The target was 6-pyruvoyltetrahydropterin synthase from Guillardia theta. The site was an exposed stretch of its beta sheet, including a strand edge, together with the neighbouring loops and helices. The binder was a 65-residue minibinder.

Target sequence: MVAVNSPWLTLLVLPAMMRGFTEATAPALVSRTSAAVPSAHFSSSPMKNFATSMHLRGGGERYSLGLRDSIMIAHSFTGKEFGPAQNMHGATYTVDVEFHVESLAPRLNWVLDIGEGMTMLKKVLGEYNFKNLNELFPGENTTTEFMCKKIFEGLCVELKGKFKGSITVKLWESHSAWASYTNDIGADGC

Starting binder sequence: MTIYITKKNEKAFLKVLRTLRENPDFTREELEEILEENFGGLPDFKEEDFEDLVEFFMQNKEQQQ

Structure prediction before any mutation:
């Protein structure tokens, strides 16, 4: 059957973005295709060794490091508001994590080690990658915003004693739409 | 990328997801075999659905590199 033999073009007709436009509800309906390259180099010398230094208040400096990865998940939502997303669907999200500090690590002049940061991020995302979120979060609508916070919480656990600052987690639904969650992390975690 | 799954295909889709979780470095050939094992012979499953699933699962591999 010739019409069936053009699945690459047919794949593009499953545009969660288009259904998201018409439904104006769940972020999980928006397609994602993007990737990014980290721009900084770090080693794990977290701010916990910052014991005697005072943070410069009112100095105005803010440094950031971004790390990028992705997850692939399956889920479905409950509620008529979600339209087609009420059915089981798979989604791939680009995940950006930004670490914000007011000062760099003494001597090393970094926010944190990129290599260790990527290892930690992969560990946190491994809890979700290739999984059915309905099983991980029974009874929850696992929207992109909801998942941003869950990823943040996993990062808090992994960063306990290693980082103090602000973290933003972004999940990209498409190259043009994302959700995020931002909160502070203390040296003892969240 | 989002892919919508019919109710009668949910079990097969979720089983593939679990299988790939255990081998996240899968090749396209391995993926195609896994998809055939789980979706092959299901009524109303078409070749275009097969290729859509291949594209969906292979796109994550590029983003994780």
């Amino acid at each position: 059957m010739v019409a069936v033999n053009s699945p690459w073009l047919t794949l593009l007709v499953l545009p969660a973005m288009m259904r998201g436009f018409t439904e104006a509800t769940a972020p999980a309906l928006v397609s994602r295709t993007s990737a990014a390259v980290p721009s900084a180099h770090f080693s794990s010398s977290p701010m916990k060794n910052f014991a005697t230094s005072m943070h410069l208040r009112g100095g105005g400096e803010r440094y950031s490091l971004g790390l990028r990865d992705s997850i692939m998940i399956a889920h479905s939502f409950t509620g008529k508001e979600f339209g087609p997303a009420q059915n089981m669907h798979g989604a791939t999200y680009t995940v950006d994590v930004e670490f914000h500090v007011e000062s760099l690590a003494p001597r090393l002049n970094w926010v944190l080690d990129i290599g260790e940061g990527m290892t930690m991020l992969k560990k946190v995302l491994g809890e979700y990658n290739f999984k059915n979120l309905n099983e991980l979060f029974p009874g929850e609508n696992t929207t992109t915003e909801f998942m941003c916070k869950k990823i943040f919480e996993g990062l808090c656990v992994e960063l306990k004693g290693k980082f103090k600052g602000s973290i933003t987690v972004k999940l990209w639904e498409s190259h043009s739409a994302w959700a995020s969650y931002t909160n502070d992390i203390g040296a003892d975690g969240c | 990328m989002t892919i919508y799954i019919t109710k009668k295909n949910e079990k097969a889709f979720l089983k593939v997801l679990r299988t790939l979780r255990e081998n996240p470095d899968f090749t396209r050939e391995e993926l195609e075999e896994i998809l055939e094992e789980n979706f092959g012979g299901l009524p109303d499953f078409k070749e275009e659905d097969f290729e859509d699933l291949v594209e969906f699962f292979m796109q994550n591999k590029e983003q994780q590199q």

In the starting model, the binder's N-terminal strand paired with the target's backbone at Met88, Gly90 and Thr92. Its first helix lay against target Met88, Phe130 and Lys131, and its third helix covered target Ser70, Met72, Gly90 and Ala91. Every structure and binding outcome here was computed, and none was measured. Swaps always refer to binder residues, and each step was built on the running best and compared with it. The modelled pose moved in nearly every step, so contacts often changed away from the swap too.

Step 1, Glu55Gln/Phe56Asp in the third helix, was predicted to weaken binding. Position 55 had no lasting contact with the target in either form. Phe56 had covered target Met72, Gly90 and Ala91, and Asp gave up that patch to hydrogen-bond with Thr92. A short, charged side chain is a poor cover for a nonpolar surface, which was the likely problem, although the two swaps were not separated.

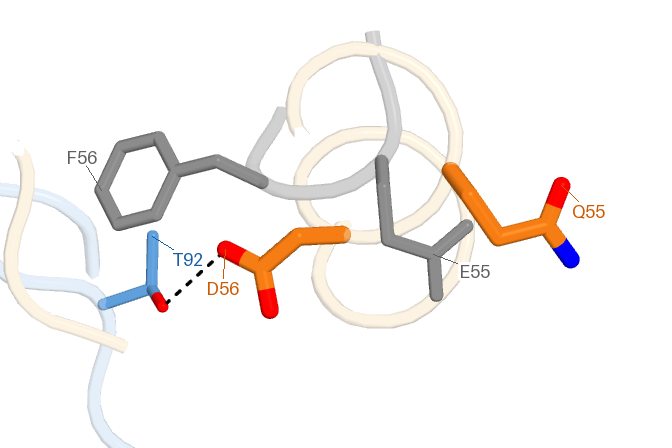
Phe56Asp and Glu55Gln with target Thr92, the old binder laid onto the new pose, showing old side chains in gray, new ones in orange and target residues in blue. Dashes in these pictures mark polar contacts in a single prediction; the discussion ignores those that don't recur across predictions.

Step 2 tried Phe56Leu alone, and predicted affinity was higher. Leu still covered target Met72, Gly90 and Ala91, while its backbone gained a hydrogen bond to Thr92. Binder Tyr4, Phe13 and Asn60 also reached target Ala85, Ala74 and Phe130, respectively. The smaller hydrophobic side chain may have let the helix settle better on the sheet. This became the running best.

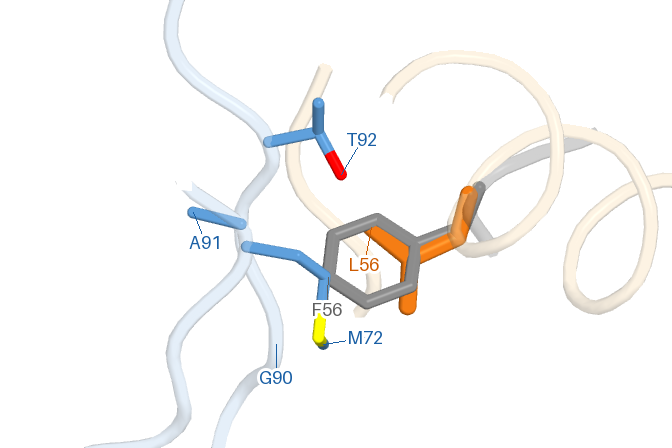
Phe56Leu with target Met72, Gly90, Ala91 and Thr92, the old binder laid onto the new pose.

Step 3 paired Leu14Ile in the first helix with Arg28Asp in the second. The design was predicted to bind worse. Ile touched target Met88 and Asn132 just as Leu had, and position 28 stayed out of the interface. Binder Leu17 lost target Lys131, and Asn60 lost Phe130. Both new residues favor helices less than the old ones, but the contacts did not single out a cause.

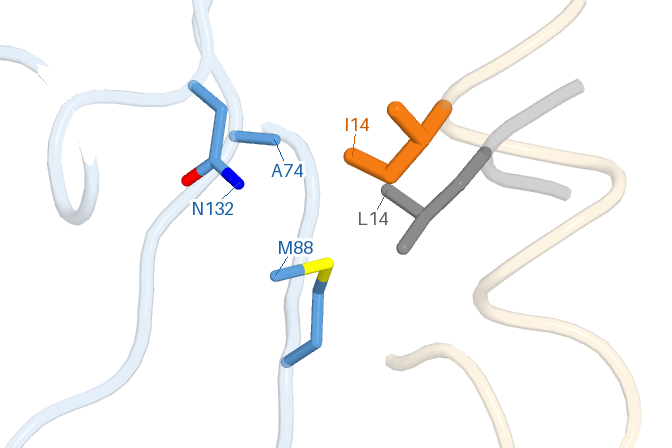
Leu14Ile with target Ala74, Met88 and Asn132.

With Phe39Leu in the second helix, step 4 gave weaker predicted binding. Neither side chain made a consistent contact with the target. The third helix gained contacts at target Thr92 and Thr94, while binder Tyr4 and Phe13 left Ala85 and Ala74. The ring may have supported the binder's own fold, making the effect indirect.

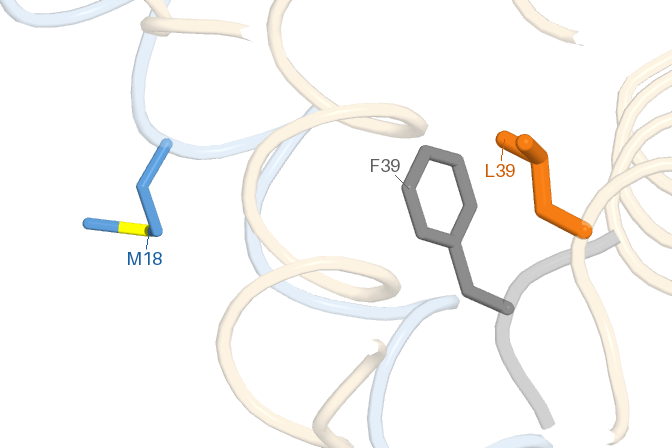
Phe39Leu with target Met18.

Step 5 combined Met1His at the start of the strand with Asn60Val in the third helix, and predicted affinity was essentially unchanged. His1 kept the backbone pairing with target Thr92 and extended it to Glu173. Val60 lay against target Met72 and Thr92 but could not reproduce Asn's side-chain hydrogen bonds to Ser70 and Asn129. Binder Tyr4 also left target Pro84, Ala85 and His89. Gains and losses may have cancelled, and neither swap was kept.

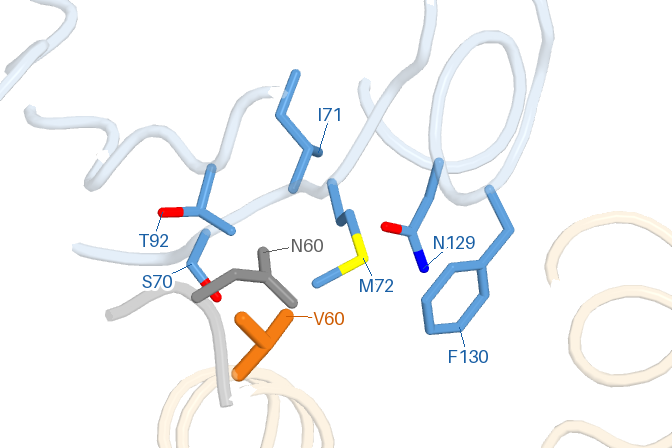
Asn60Val with target Ser70, Met72, Thr92, Asn129 and Phe130.

In step 6, Lys8Arg in the first helix made no real difference to predicted binding. Neither residue engaged the target, and the charge stayed the same, so there was little to gain or lose. Lys stayed.

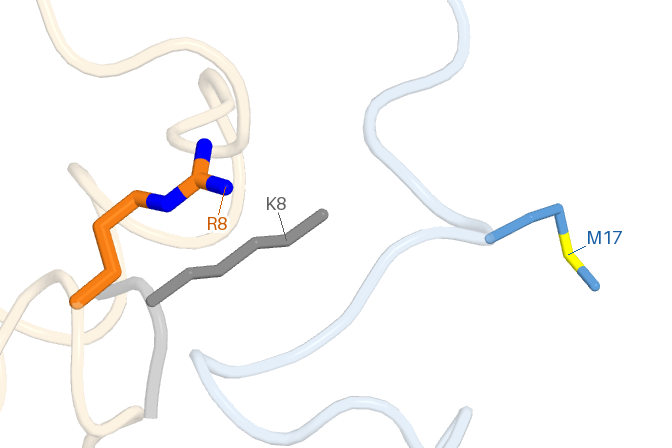
Lys8Arg with target Met17.

Step 7 changed the strand with Ile3Thr/Tyr4Asn, which lowered predicted affinity. Thr3 kept the backbone hydrogen bonding to target Gly90. Tyr4 had rested against target Pro84, Ala85 and His89, whereas Asn only grazed Met88 and His89. Aromatic rings stack well against proline and histidine, so losing the ring was a plausible cause, though the more polar residue at position 3 may have contributed.

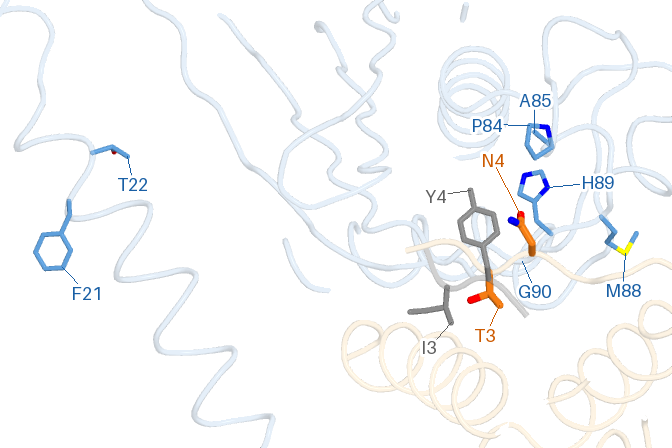
Tyr4Asn and Ile3Thr with target Pro84, Ala85, Met88, His89 and Gly90.

Step 8 reversed a charge in the third helix with Glu47Arg, and the design was predicted to bind about as well as before. Glu had only brushed target Leu12, and Arg only brushed Trp8, so neither had a charged partner on the target. Binder Arg21 lost its hydrogen bond to the backbone of target Phe130 at no evident cost. The swap was not kept.

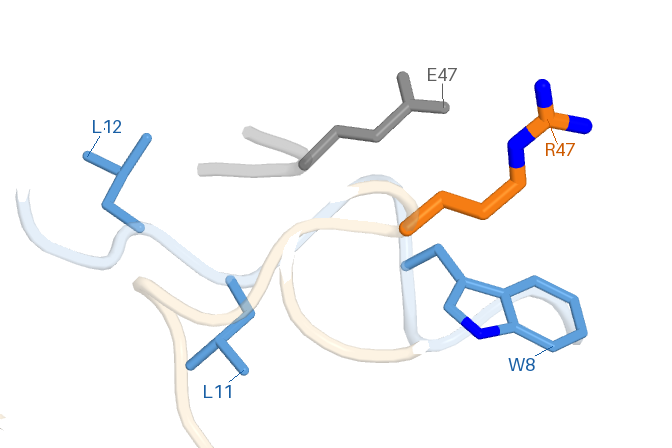
Glu47Arg with target Trp8, Leu11 and Leu12.

Step 9 introduced Pro24Gln, in the loop after the first helix, and Gln63Leu, in the third helix. Together they were predicted to strengthen binding. Pro24 had made no lasting contact, while Gln hydrogen-bonded to target Asn129 and leaned on Phe130. Leu63 replaced hydrogen bonds to target Ser70 and Thr94 with nonpolar contact against the same residues. Threonine has a methyl group to offer, and exposed hydrogen bonds compete with water, so that trade may have been favorable. Both swaps entered the running best.

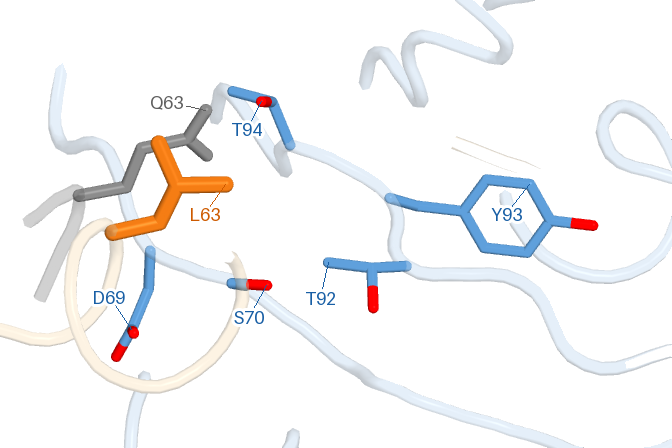
Gln63Leu with target Asp69, Ser70, Thr92 and Thr94.

Step 10, Gln24Asp in that same loop, left predicted binding about level. The shorter Asp lost the hydrogen bond to target Asn129 and hardly reached Phe130. Those contacts therefore seemed dispensable, which pointed toward Leu63 in the previous step without proving it, since removing the proline could also have mattered. Gln24 stayed.

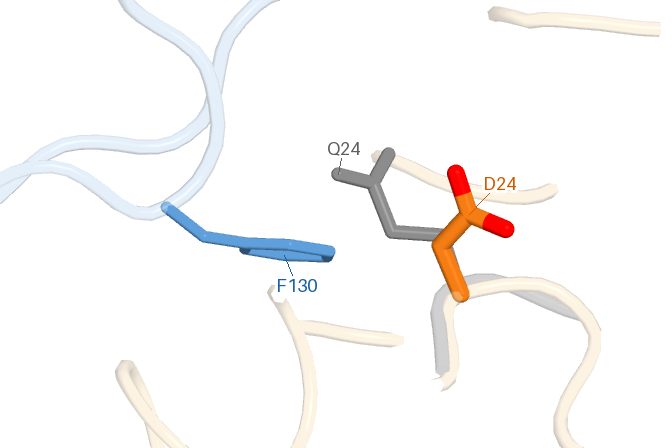
Gln24Asp with target Phe130, the old binder laid onto the new pose.

For Thr2His in the strand, step 11, predicted affinity was lower. Thr had sat against target His89, and the new His lay against Ala91 and Glu173 instead. Threonine's branched side chain suits a strand, and the bulkier ring may have fitted this edge less comfortably.

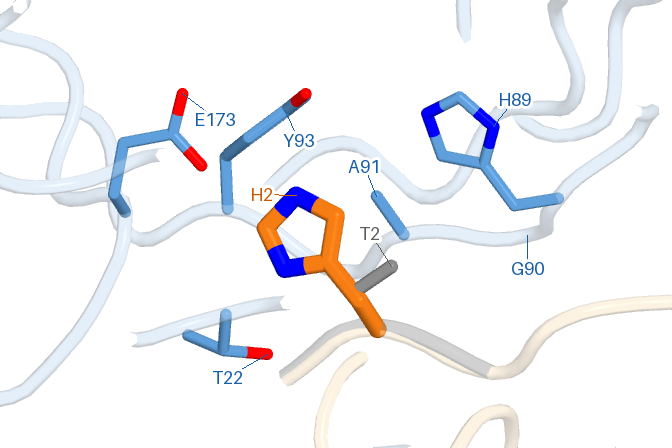
Thr2His with target His89, Gly90, Ala91 and Glu173, the old binder laid onto the new pose.

Step 12 placed Leu56Pro/Asn60Gly in the third helix. Predicted binding was far weaker. Pro56 left the target's Met72, Gly90 and Ala91 patch and only skimmed Ser70, Thr92 and Thr94. Gly60 lost Asn's hydrogen bonds to target Ser70 and Asn129, along with its contact with Met72. The first helix also lost contacts. Proline and glycine both destabilize helices, so the pair probably damaged the scaffold as well as removing useful side chains.

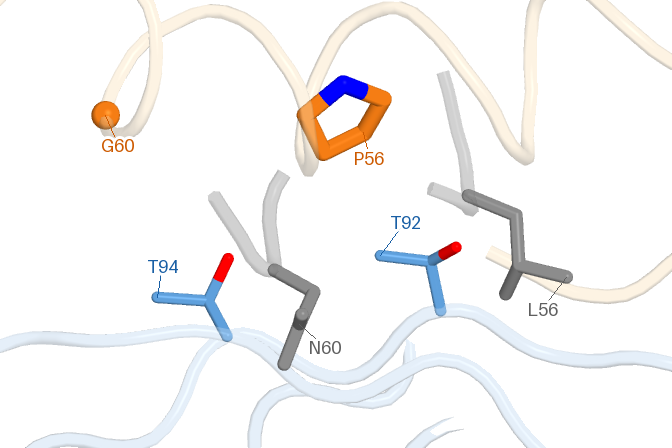
Leu56Pro and Asn60Gly with target Thr92 and Thr94, the old binder laid onto the new pose.

In step 13, the strand carried Ile3Ala/Tyr4Asp and the design was predicted to bind much worse. Ala3 still paired with the backbone of target Gly90, but Asp4 lost Pro84 and made only glancing contact with Met88 and His89. Binder Leu14 and Phe26 also came away from target Met88 and Phe130. As in step 7, backbone pairing was apparently not enough. The larger loss might reflect the added charge or the weaker strand preference of both new residues.

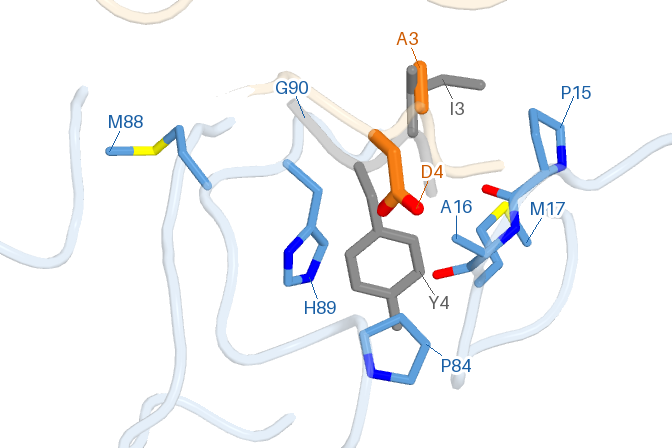
Tyr4Asp and Ile3Ala with target Pro84, Met88, His89 and Gly90, the old binder laid onto the new pose.

Step 14 made the single swap Met1Glu at the strand's tip, and predicted affinity fell sharply. Glu kept the backbone pairing with target Thr92 and added Glu173, but binder Leu56 lost target Gly90 and Ala91, and Leu17 lost Lys131. His had made the same backbone pairings in step 5 without an overall penalty, albeit alongside another swap. Repulsion between the new carboxylate and target Glu173 was therefore a reasonable guess.

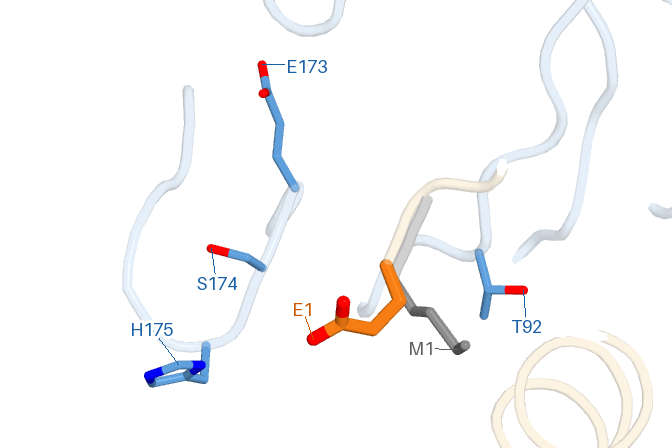
Met1Glu with target Thr92, Glu173 and His175, the old binder laid onto the new pose.

Step 15, Leu14Thr/Asn60Tyr in the first and third helices, was predicted to weaken binding. Thr14 lost target Asn132 and scarcely reached Met88, both of which Leu had contacted. Tyr60 spread across target Ser70, Ile71, Met72, Asn129 and Phe130, keeping a hydrogen bond to Asn129 but not to Ser70. Meanwhile, binder Phe13 left target Met72 and Leu56 left Thr92. Either too little bulk at 14 or too much at 60 could have been responsible.

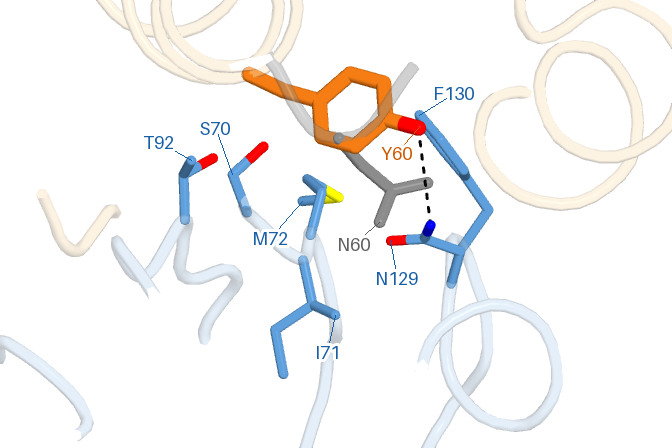
Asn60Tyr with target Ser70, Ile71, Met72, Asn129 and Phe130.

With Gln59Tyr in the third helix, the design in step 16 was predicted to bind worse. Both side chains touched target Thr92, and the only other new contact was between binder Phe50 and target Trp8. The ring found no extra partner, but the contacts did not explain the drop.

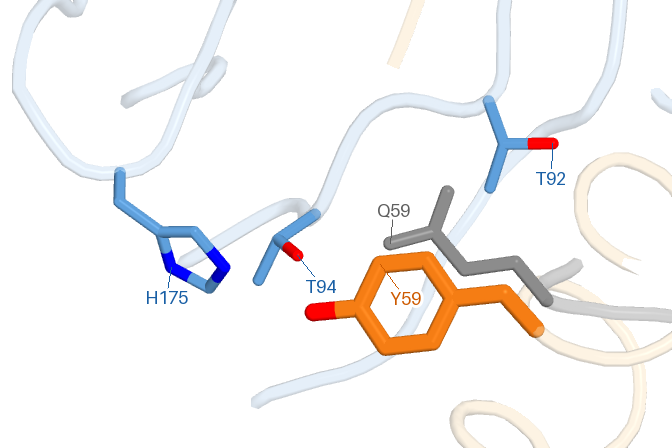
Gln59Tyr with target Thr92, Thr94 and His175.

Step 17 joined Ile3Val in the strand with Gln64Arg near the end of the third helix, and predicted binding was stronger. Val3 preserved the pairing with target Gly90 and, like Ile, is branched and hydrophobic. Arg64 kept Gln's hydrogen bonds involving target Ser70 and Lys122, lay along Asp69 and Ser70, and formed a salt bridge with Asp69. That bridge was the most visible gain, despite the nearby positive charge of Lys122, but neither swap was tested alone. Both were carried into the running best.

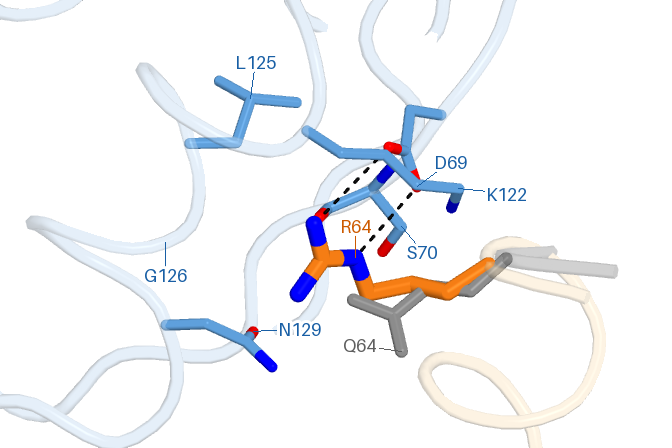
Gln64Arg with target Asp69, Ser70, Lys122 and Asn129.

Step 18 put Gln59Glu/Asn60Tyr into the third helix, and predicted affinity was much lower. Glu59 touched target Thr92 as Gln had. Tyr60 again spread from target Ser70 to Phe130, while binder Leu56 lost Thr92 and Arg64 lost its close fit against Asp69 and Ser70. Both designs containing Tyr60 had fared worse, suggesting that the ring crowded its neighbours, though the new charge at 59 could have shared the blame.

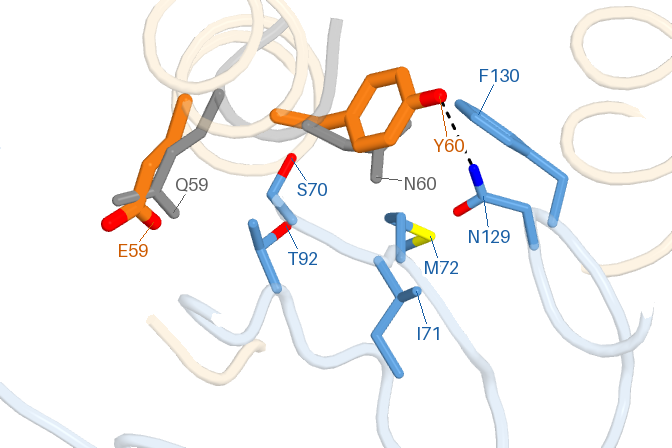
Asn60Tyr and Gln59Glu with target Ser70, Ile71, Met72, Thr92, Asn129 and Phe130.

The best design overall came from step 17 and carried Ile3Val/Pro24Gln/Phe56Leu/Gln63Leu/Gln64Arg. It was predicted to bind far better than the start, and its interface was modelled with confidence.

Final binder sequence: MTVYITKKNEKAFLKVLRTLRENQDFTREELEEILEENFGGLPDFKEEDFEDLVELFMQNKELRQ

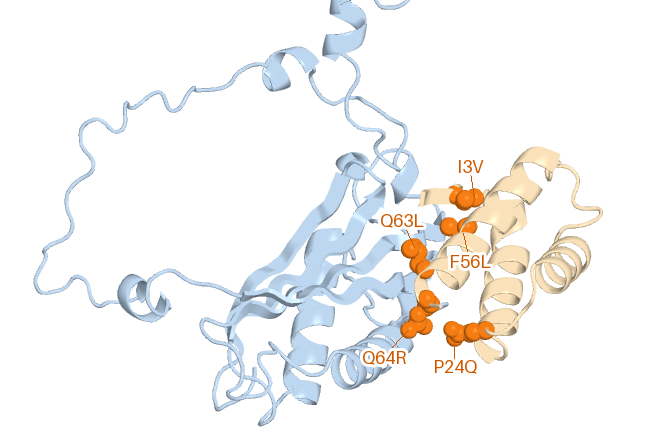
The whole final complex, with the target in pale blue, the binder in pale orange and side chains that differ from the start as orange spheres.

Taken together, the predictions favored a binder strand paired with target Met88, Gly90 and Thr92, with an uncharged residue at position 1, Thr at 2, a branched hydrophobic residue at 3 and an aromatic ring at 4 against target Pro84 and His89. In the first helix, they favored keeping Leu14 against target Met88. Binder Phe13, Leu17, Leu20, Arg21, Phe26 and Phe57 covered the surface around target Met72 and Phe130, but were never varied.

In the third helix, the predictions favored Leu at 56 over target Met72, Gly90 and Ala91, the only gain traced to a single swap. They also favored keeping Gln59 and a compact residue at 60, where Asn bridged target Ser70 and Asn129. Leu63 against target Thr94 and Arg64 beside Asp69 each belonged to a favorable pair. Binder positions 8, 24 and 47 tolerated the single swaps tried.

The models argued against an acid at binder position 1 and against shrinking Phe39, even though it lay outside the interface. On the evidence of paired swaps, they also disfavored small polar residues at 4, Asp at 56, Tyr at 60, and proline or glycine within the third helix.